Engineer: A phenylalanine in a loop is the landmark of this site on our target, a JAB domain-containing protein from Acetobacteraceae.

The target sequence, possibly one domain of the protein, is: MRTRVLVHHAVSESLDLAAGTCSAMPEAGGILLGAYRGADMEVTGRTDPGPGDERQLFSFTRADPLHDAANREAWHASGGTVSYVGEWHTHPWSGVEPSSTDAATWRSETKRCGRPMVFALVAPGEWGLFVVRPRWPRPSISRLVVLEAGDVGVVHG

The starting minibinder, 71 residues long, is: MSQFEKEMEEFVKKVSALKTEEKKERMIKNVAIYLVREGLSEEQREILRRAAEKNPYAKALKELVEELESQ

Analyst: Every structure and every effect on binding here is computed, not measured. The starting design has no reliable placement on the target, so its contacts are unknown.

Engineer: What does R26Q+M27L do, in the binder's second helix?

Analyst: Predicted affinity is about the same, and the starting design remains the current lead. L27 rests against target W93, while Q26 finds no lasting partner.

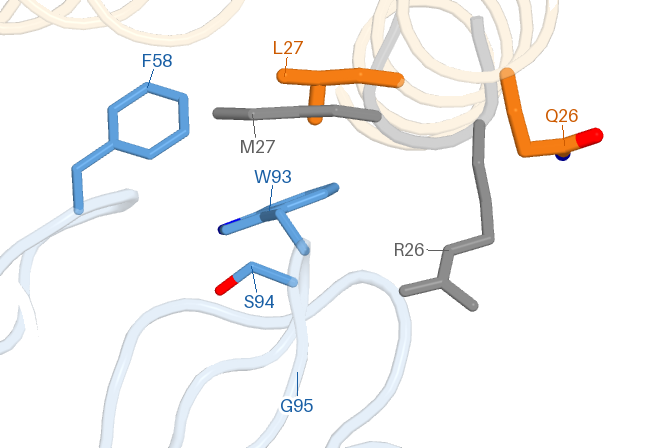
R26Q+M27L near target F58, W93 and S94, with old side chains gray, new ones orange and target residues blue. Dashes in these pictures mark polar contacts in a single prediction; the text follows the consensus of the predictions, so the two can differ.

Engineer: And E10D, in the first helix?

Analyst: Predicted affinity is essentially unchanged, so the mutation is set aside. With either acid, the binder's placement is too uncertain to interpret.

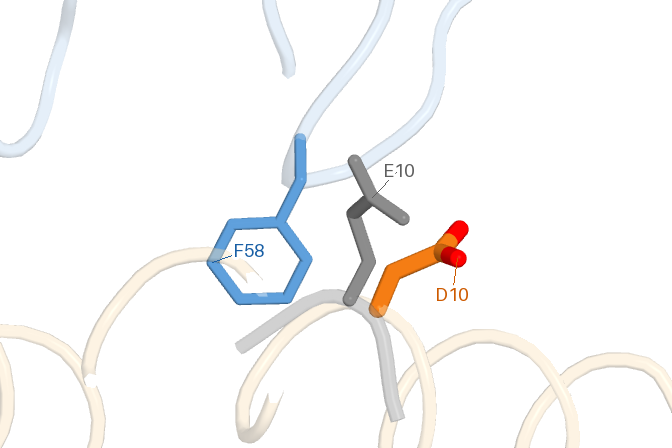
E10D with target F58.

Engineer: What about Q3R+N30R, one mutation in each of those helices?

Analyst: Predicted affinity is much higher, and this candidate becomes the current lead, now with a defined pose. R30 lies against target W93 and P124 and hydrogen-bonds to the backbone of S94. R3 only grazes target R55 and Q56. Arginine can lay its flat end against a ring while donating hydrogen bonds, so R30 is a plausible anchor, though the two mutations are not separated here.

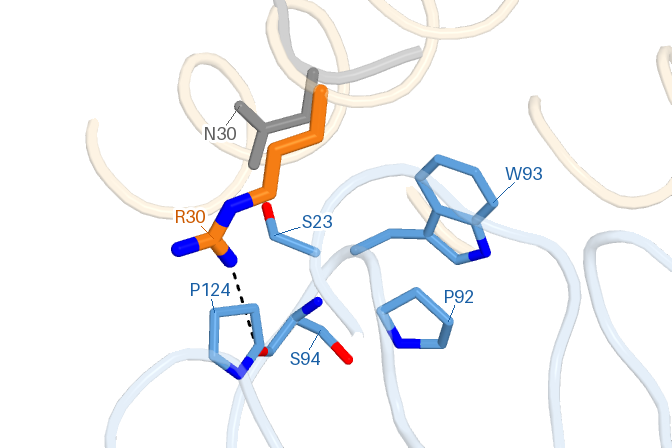
N30R among target P92, W93, S94 and P124.

Engineer: Binder F11 touches target F58, and L35 in the second helix has no stable contact. How does F11Y+L35Y fare?

Analyst: It has higher predicted affinity, and both mutations carry forward. Y11 keeps the contact with target F58, and Y35 brushes L57 and F58. The binder shifts, gaining a salt bridge from K14 to target E27 and a hydrogen bond from R30 to the W93 backbone. It loses the contacts of R30 with target P124, Y34 with P26, and R37 with A24. The new polar pairings may outweigh those losses, but neither tyrosine can take the credit alone.

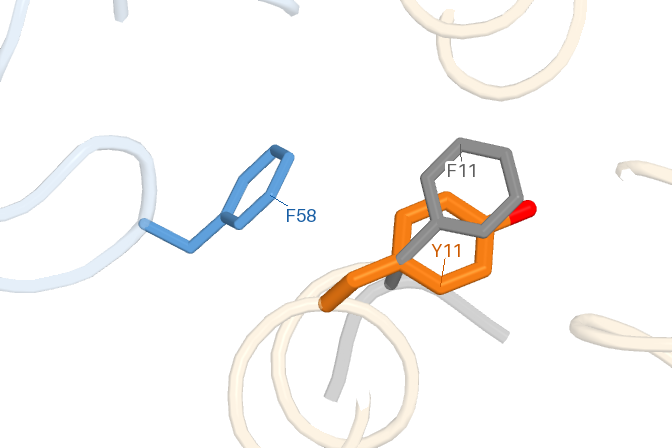
F11Y beside target F58.

Engineer: M27I+Y35R changes that lightly touching tyrosine and binder M27, which sits against target F58 and W93. What happens?

Analyst: Predicted affinity is far lower. I27 reaches only W93, and R35 holds nothing steadily. The pose moves, breaking R30's hydrogen bond and the salt bridges from binder K14 and K23 to target E27 and E97. Branched isoleucine may span the two rings less well than flexible methionine, although Y35R could share the blame.

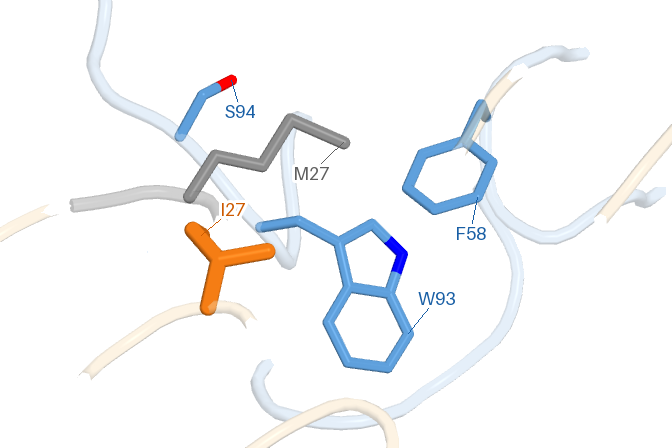
M27I near target F58, W93 and S94.

Engineer: And M27Y alone, against those same rings?

Analyst: The result is much lower predicted affinity, and the binder no longer has a dependable pose. A rigid aromatic side chain probably fits poorly where methionine can bend.

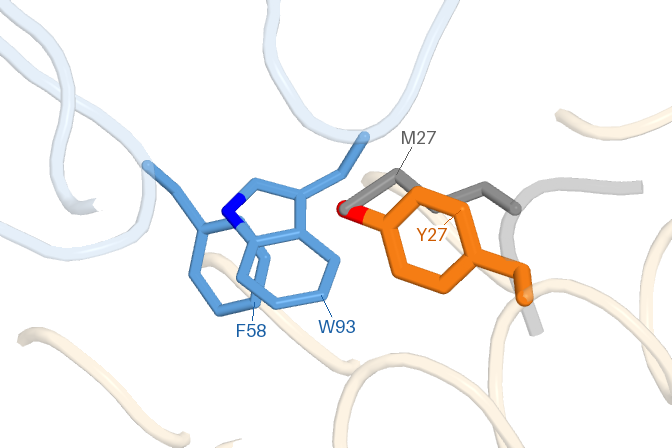
M27Y with target F58 and W93.

Engineer: A17, in the binder's first helix, just skims target S99 and S100. What does A17V give?

Analyst: Predicted affinity is sharply lower. V17 makes no persistent contact, and K14 loses its bridge to target E27, although R30 and R37 recover earlier contacts. Valine is bulkier and less comfortable in a helix than alanine, which might disturb how this end of the helix sits.

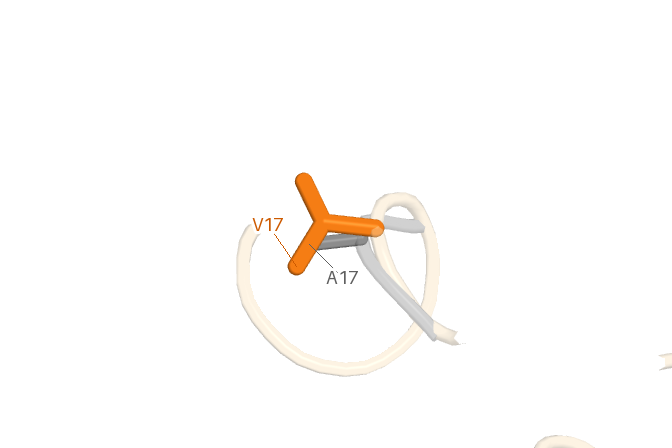
A17V, with the old binder laid onto the new pose and no target residue close enough to draw.

Engineer: Besides bridging to target E27, K14 leans on F58, while L18 in the binder's loop grazes target S94. How about K14Y+L18N?

Analyst: This candidate's predicted affinity is far lower. Y14 contacts target F58 and S94 but cannot form the salt bridge, and N18 has no regular partner. The binder shifts, also losing K23's bridge, R30's hydrogen bond and V31's contact with F58. Removing the positive charge is a likely cause, though the loop mutation may contribute.

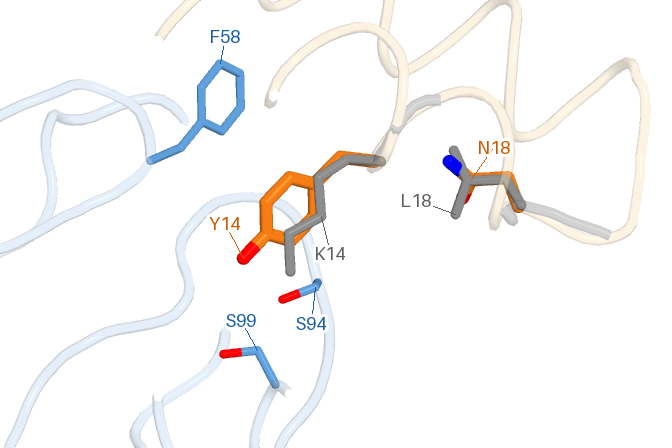
K14Y+L18N near target F58, S94 and S99, with the old binder laid onto the new pose.

Engineer: V31, in the second helix, nestles against target F58 and W93. What comes of V31Y?

Analyst: Much lower predicted affinity, with no trustworthy placement. The space beside those rings is presumably too small for tyrosine.

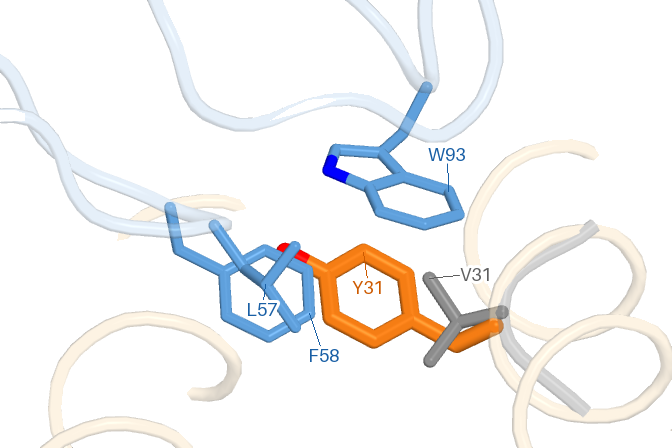
V31Y laid onto the earlier design's pose, with target L57, F58 and W93.

Engineer: Binder E7 lies against target L57 and F58, and K23 pairs with target E97. What does E7Y+K23N do?

Analyst: Predicted affinity ends up far lower. Y7 keeps both contacts and adds a hydrogen bond to target Q56, but N23 loses hold of E97. The missing salt bridge, the missing acid at position 7, or both could be responsible.

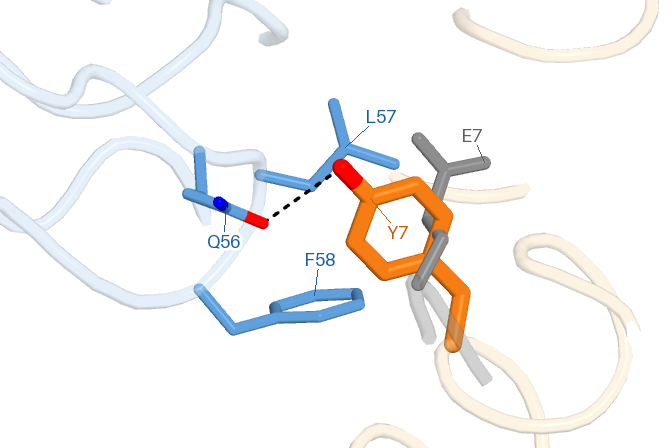
E7Y beside target Q56, L57 and F58.

Engineer: In the current lead, E10 touches target F58. How does E10D behave in this setting?

Analyst: Here predicted affinity is higher, and the mutation joins the current lead. D10 still touches F58 and adds a hydrogen bond to S59, in a target strand, while binder Y34 lets go of A24. The shorter acid seems to place its carboxylate well for the serine hydroxyl. It made no difference in the starting design, perhaps because such a bond needs an already settled binder.

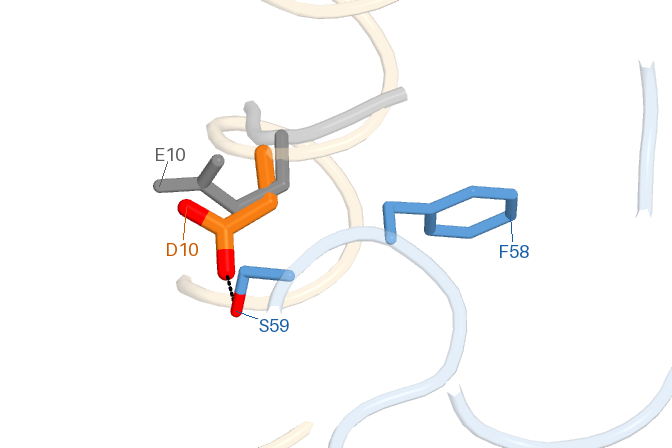
E10D with target F58 and S59.

Engineer: R30 holds target W93 through packing and a backbone hydrogen bond, and V31 meets F58 and W93. What about R30W+V31M?

Analyst: Predicted affinity is much lower. W30 touches target S23, A24 and W93 without that hydrogen bond, and M31 touches L57, F58 and W93. In the first helix, E7 loses target F58, D10 loses S59 and K14 loses E27. Added bulk on one helix may pry the other from its partners.

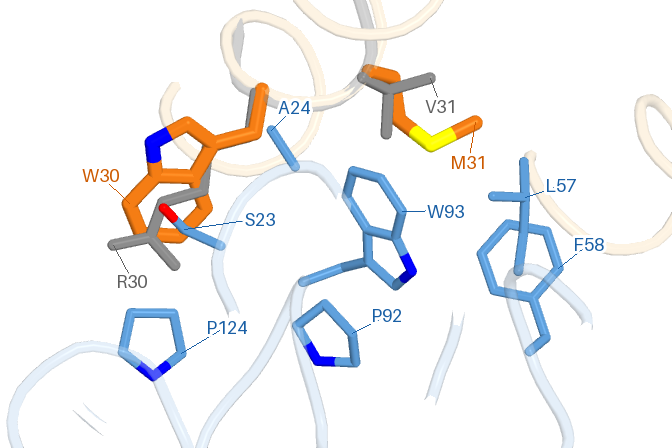
R30W+V31M near target A24, L57, F58 and W93, with the old binder laid onto the new pose.

Engineer: And if that arginine at W93 changes alone, as R30Y?

Analyst: Again predicted affinity is far lower. Y30 hydrogen-bonds to the backbones of target M25 and L57 and contacts L57, F58, P92 and W93. However, the pose shifts, taking binder E7 and D10 off F58 and breaking the bond to S59. Aromatics here appear to gain local contacts at the first helix's expense.

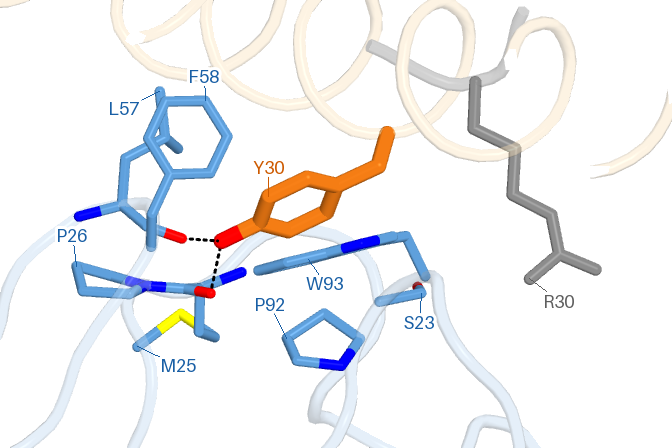
R30Y among target M25, L57, F58, P92 and W93.

Engineer: What does E7L do to the glutamate resting on target L57 and F58?

Analyst: It leaves predicted affinity much lower. L7 touches the same residues, yet D10's hydrogen bond and K14's salt bridge disappear. Glutamate may help orient the helix, which would also fit the E7Y candidate, but its own contacts don't explain the loss.

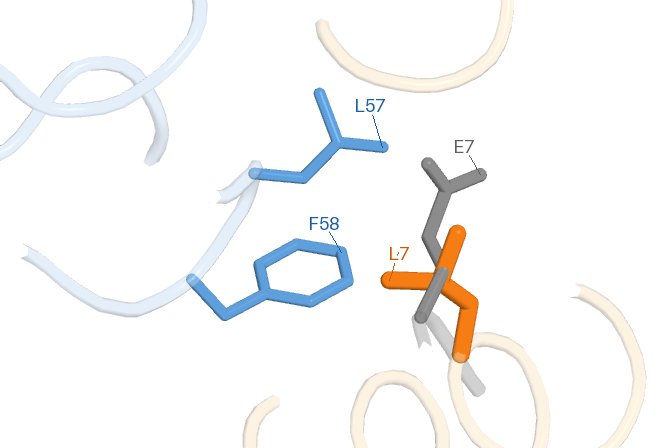
E7L beside target L57 and F58.

Engineer: K14E+V31A alters the lysine at target E27 and F58, and the valine at F58 and W93. Where does it land?

Analyst: Predicted affinity is lower. E14 puts a negative charge near target E27, and A31 hardly reaches either ring, though binder Y35 now settles against F58. Charge repulsion and thinner packing could both contribute.

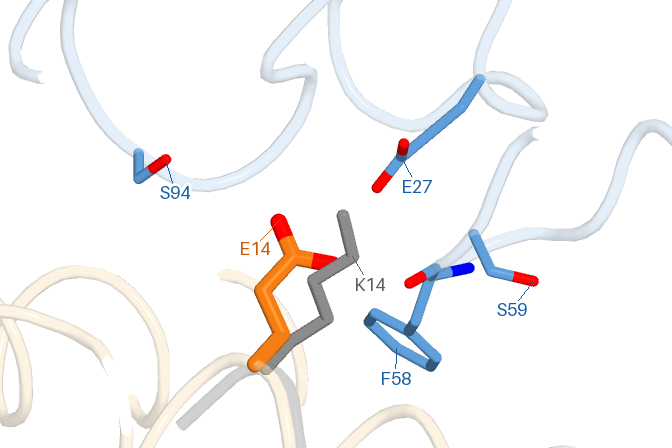
K14E near target E27, F58, S59 and S94.

Engineer: And V31T, which keeps valine's shape beside those rings?

Analyst: Predicted affinity is far lower. T31 retains target F58 but loses W93, and its hydroxyl probably suits this nonpolar spot poorly. The contacts don't explain why it costs more than the pair containing alanine.

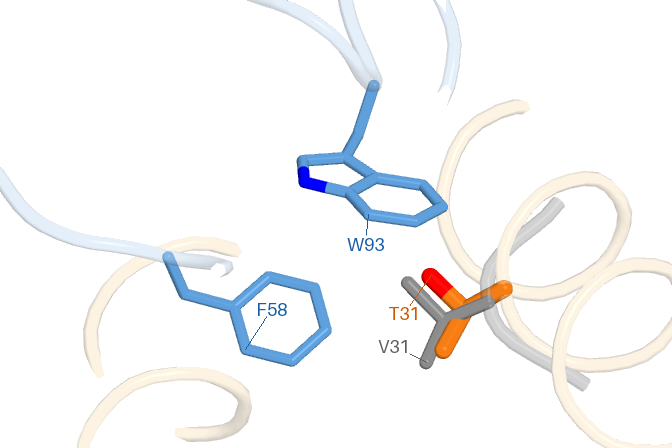
V31T with target F58 and W93.

Engineer: Binder R3 has no lasting target contact in the current lead. What does R3K change?

Analyst: Predicted affinity stays about level, so R3 remains. K3 is equally unengaged, suggesting that this position contributes little directly.

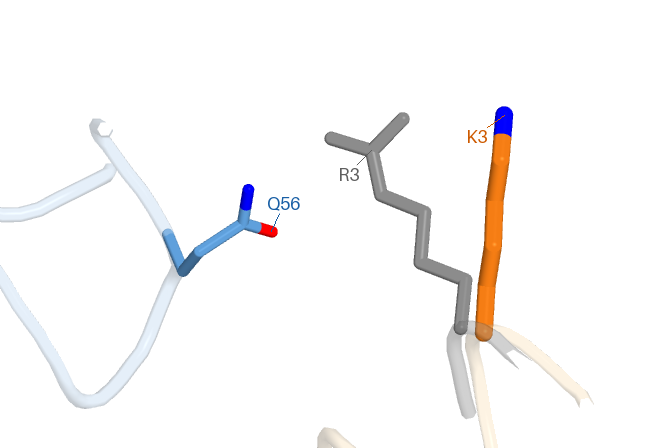
R3K with target Q56.

Engineer: Which design is best overall?

Analyst: The one carrying Q3R+E10D+F11Y+N30R+L35Y. Its predicted affinity is far higher than the starting design's, and its interface is modelled with confidence.

Its sequence is: MSRFEKEMEDYVKKVSALKTEEKKERMIKRVAIYYVREGLSEEQREILRRAAEKNPYAKALKELVEELESQ

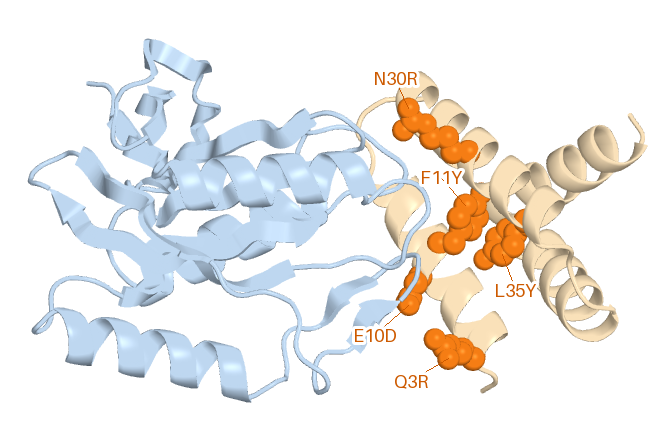
The whole final complex, with the target pale blue, the binder pale orange and side chains that differ from the start as orange spheres.

Engineer: So what does this target want from a binder?

Analyst: The predictions favor two helices gathered around target F58 and W93. On the binder's first helix, E7, D10, Y11 and K14 all touch F58. The preferred pattern there is glutamate at 7, a short acid at 10 for target S59, an aromatic at 11 and a positive charge at 14 for target E27. Alanine suits position 17, whose backbone hydrogen-bonds to that of target S100 in the final model.

On the second helix, they favor flexible M27 and compact, nonpolar V31 against both rings, with arginine at 30 engaging W93 and its backbone. Binder Y34, never varied, covers target L57 and W93.

They disfavor aromatics at 27, 30 or 31, threonine at 31, valine at 17, leucine at 7, and combinations that remove the positive charge at 14 or 23. Extra contacts at one position tend not to raise predicted affinity when they cost salt bridges and hydrogen bonds elsewhere.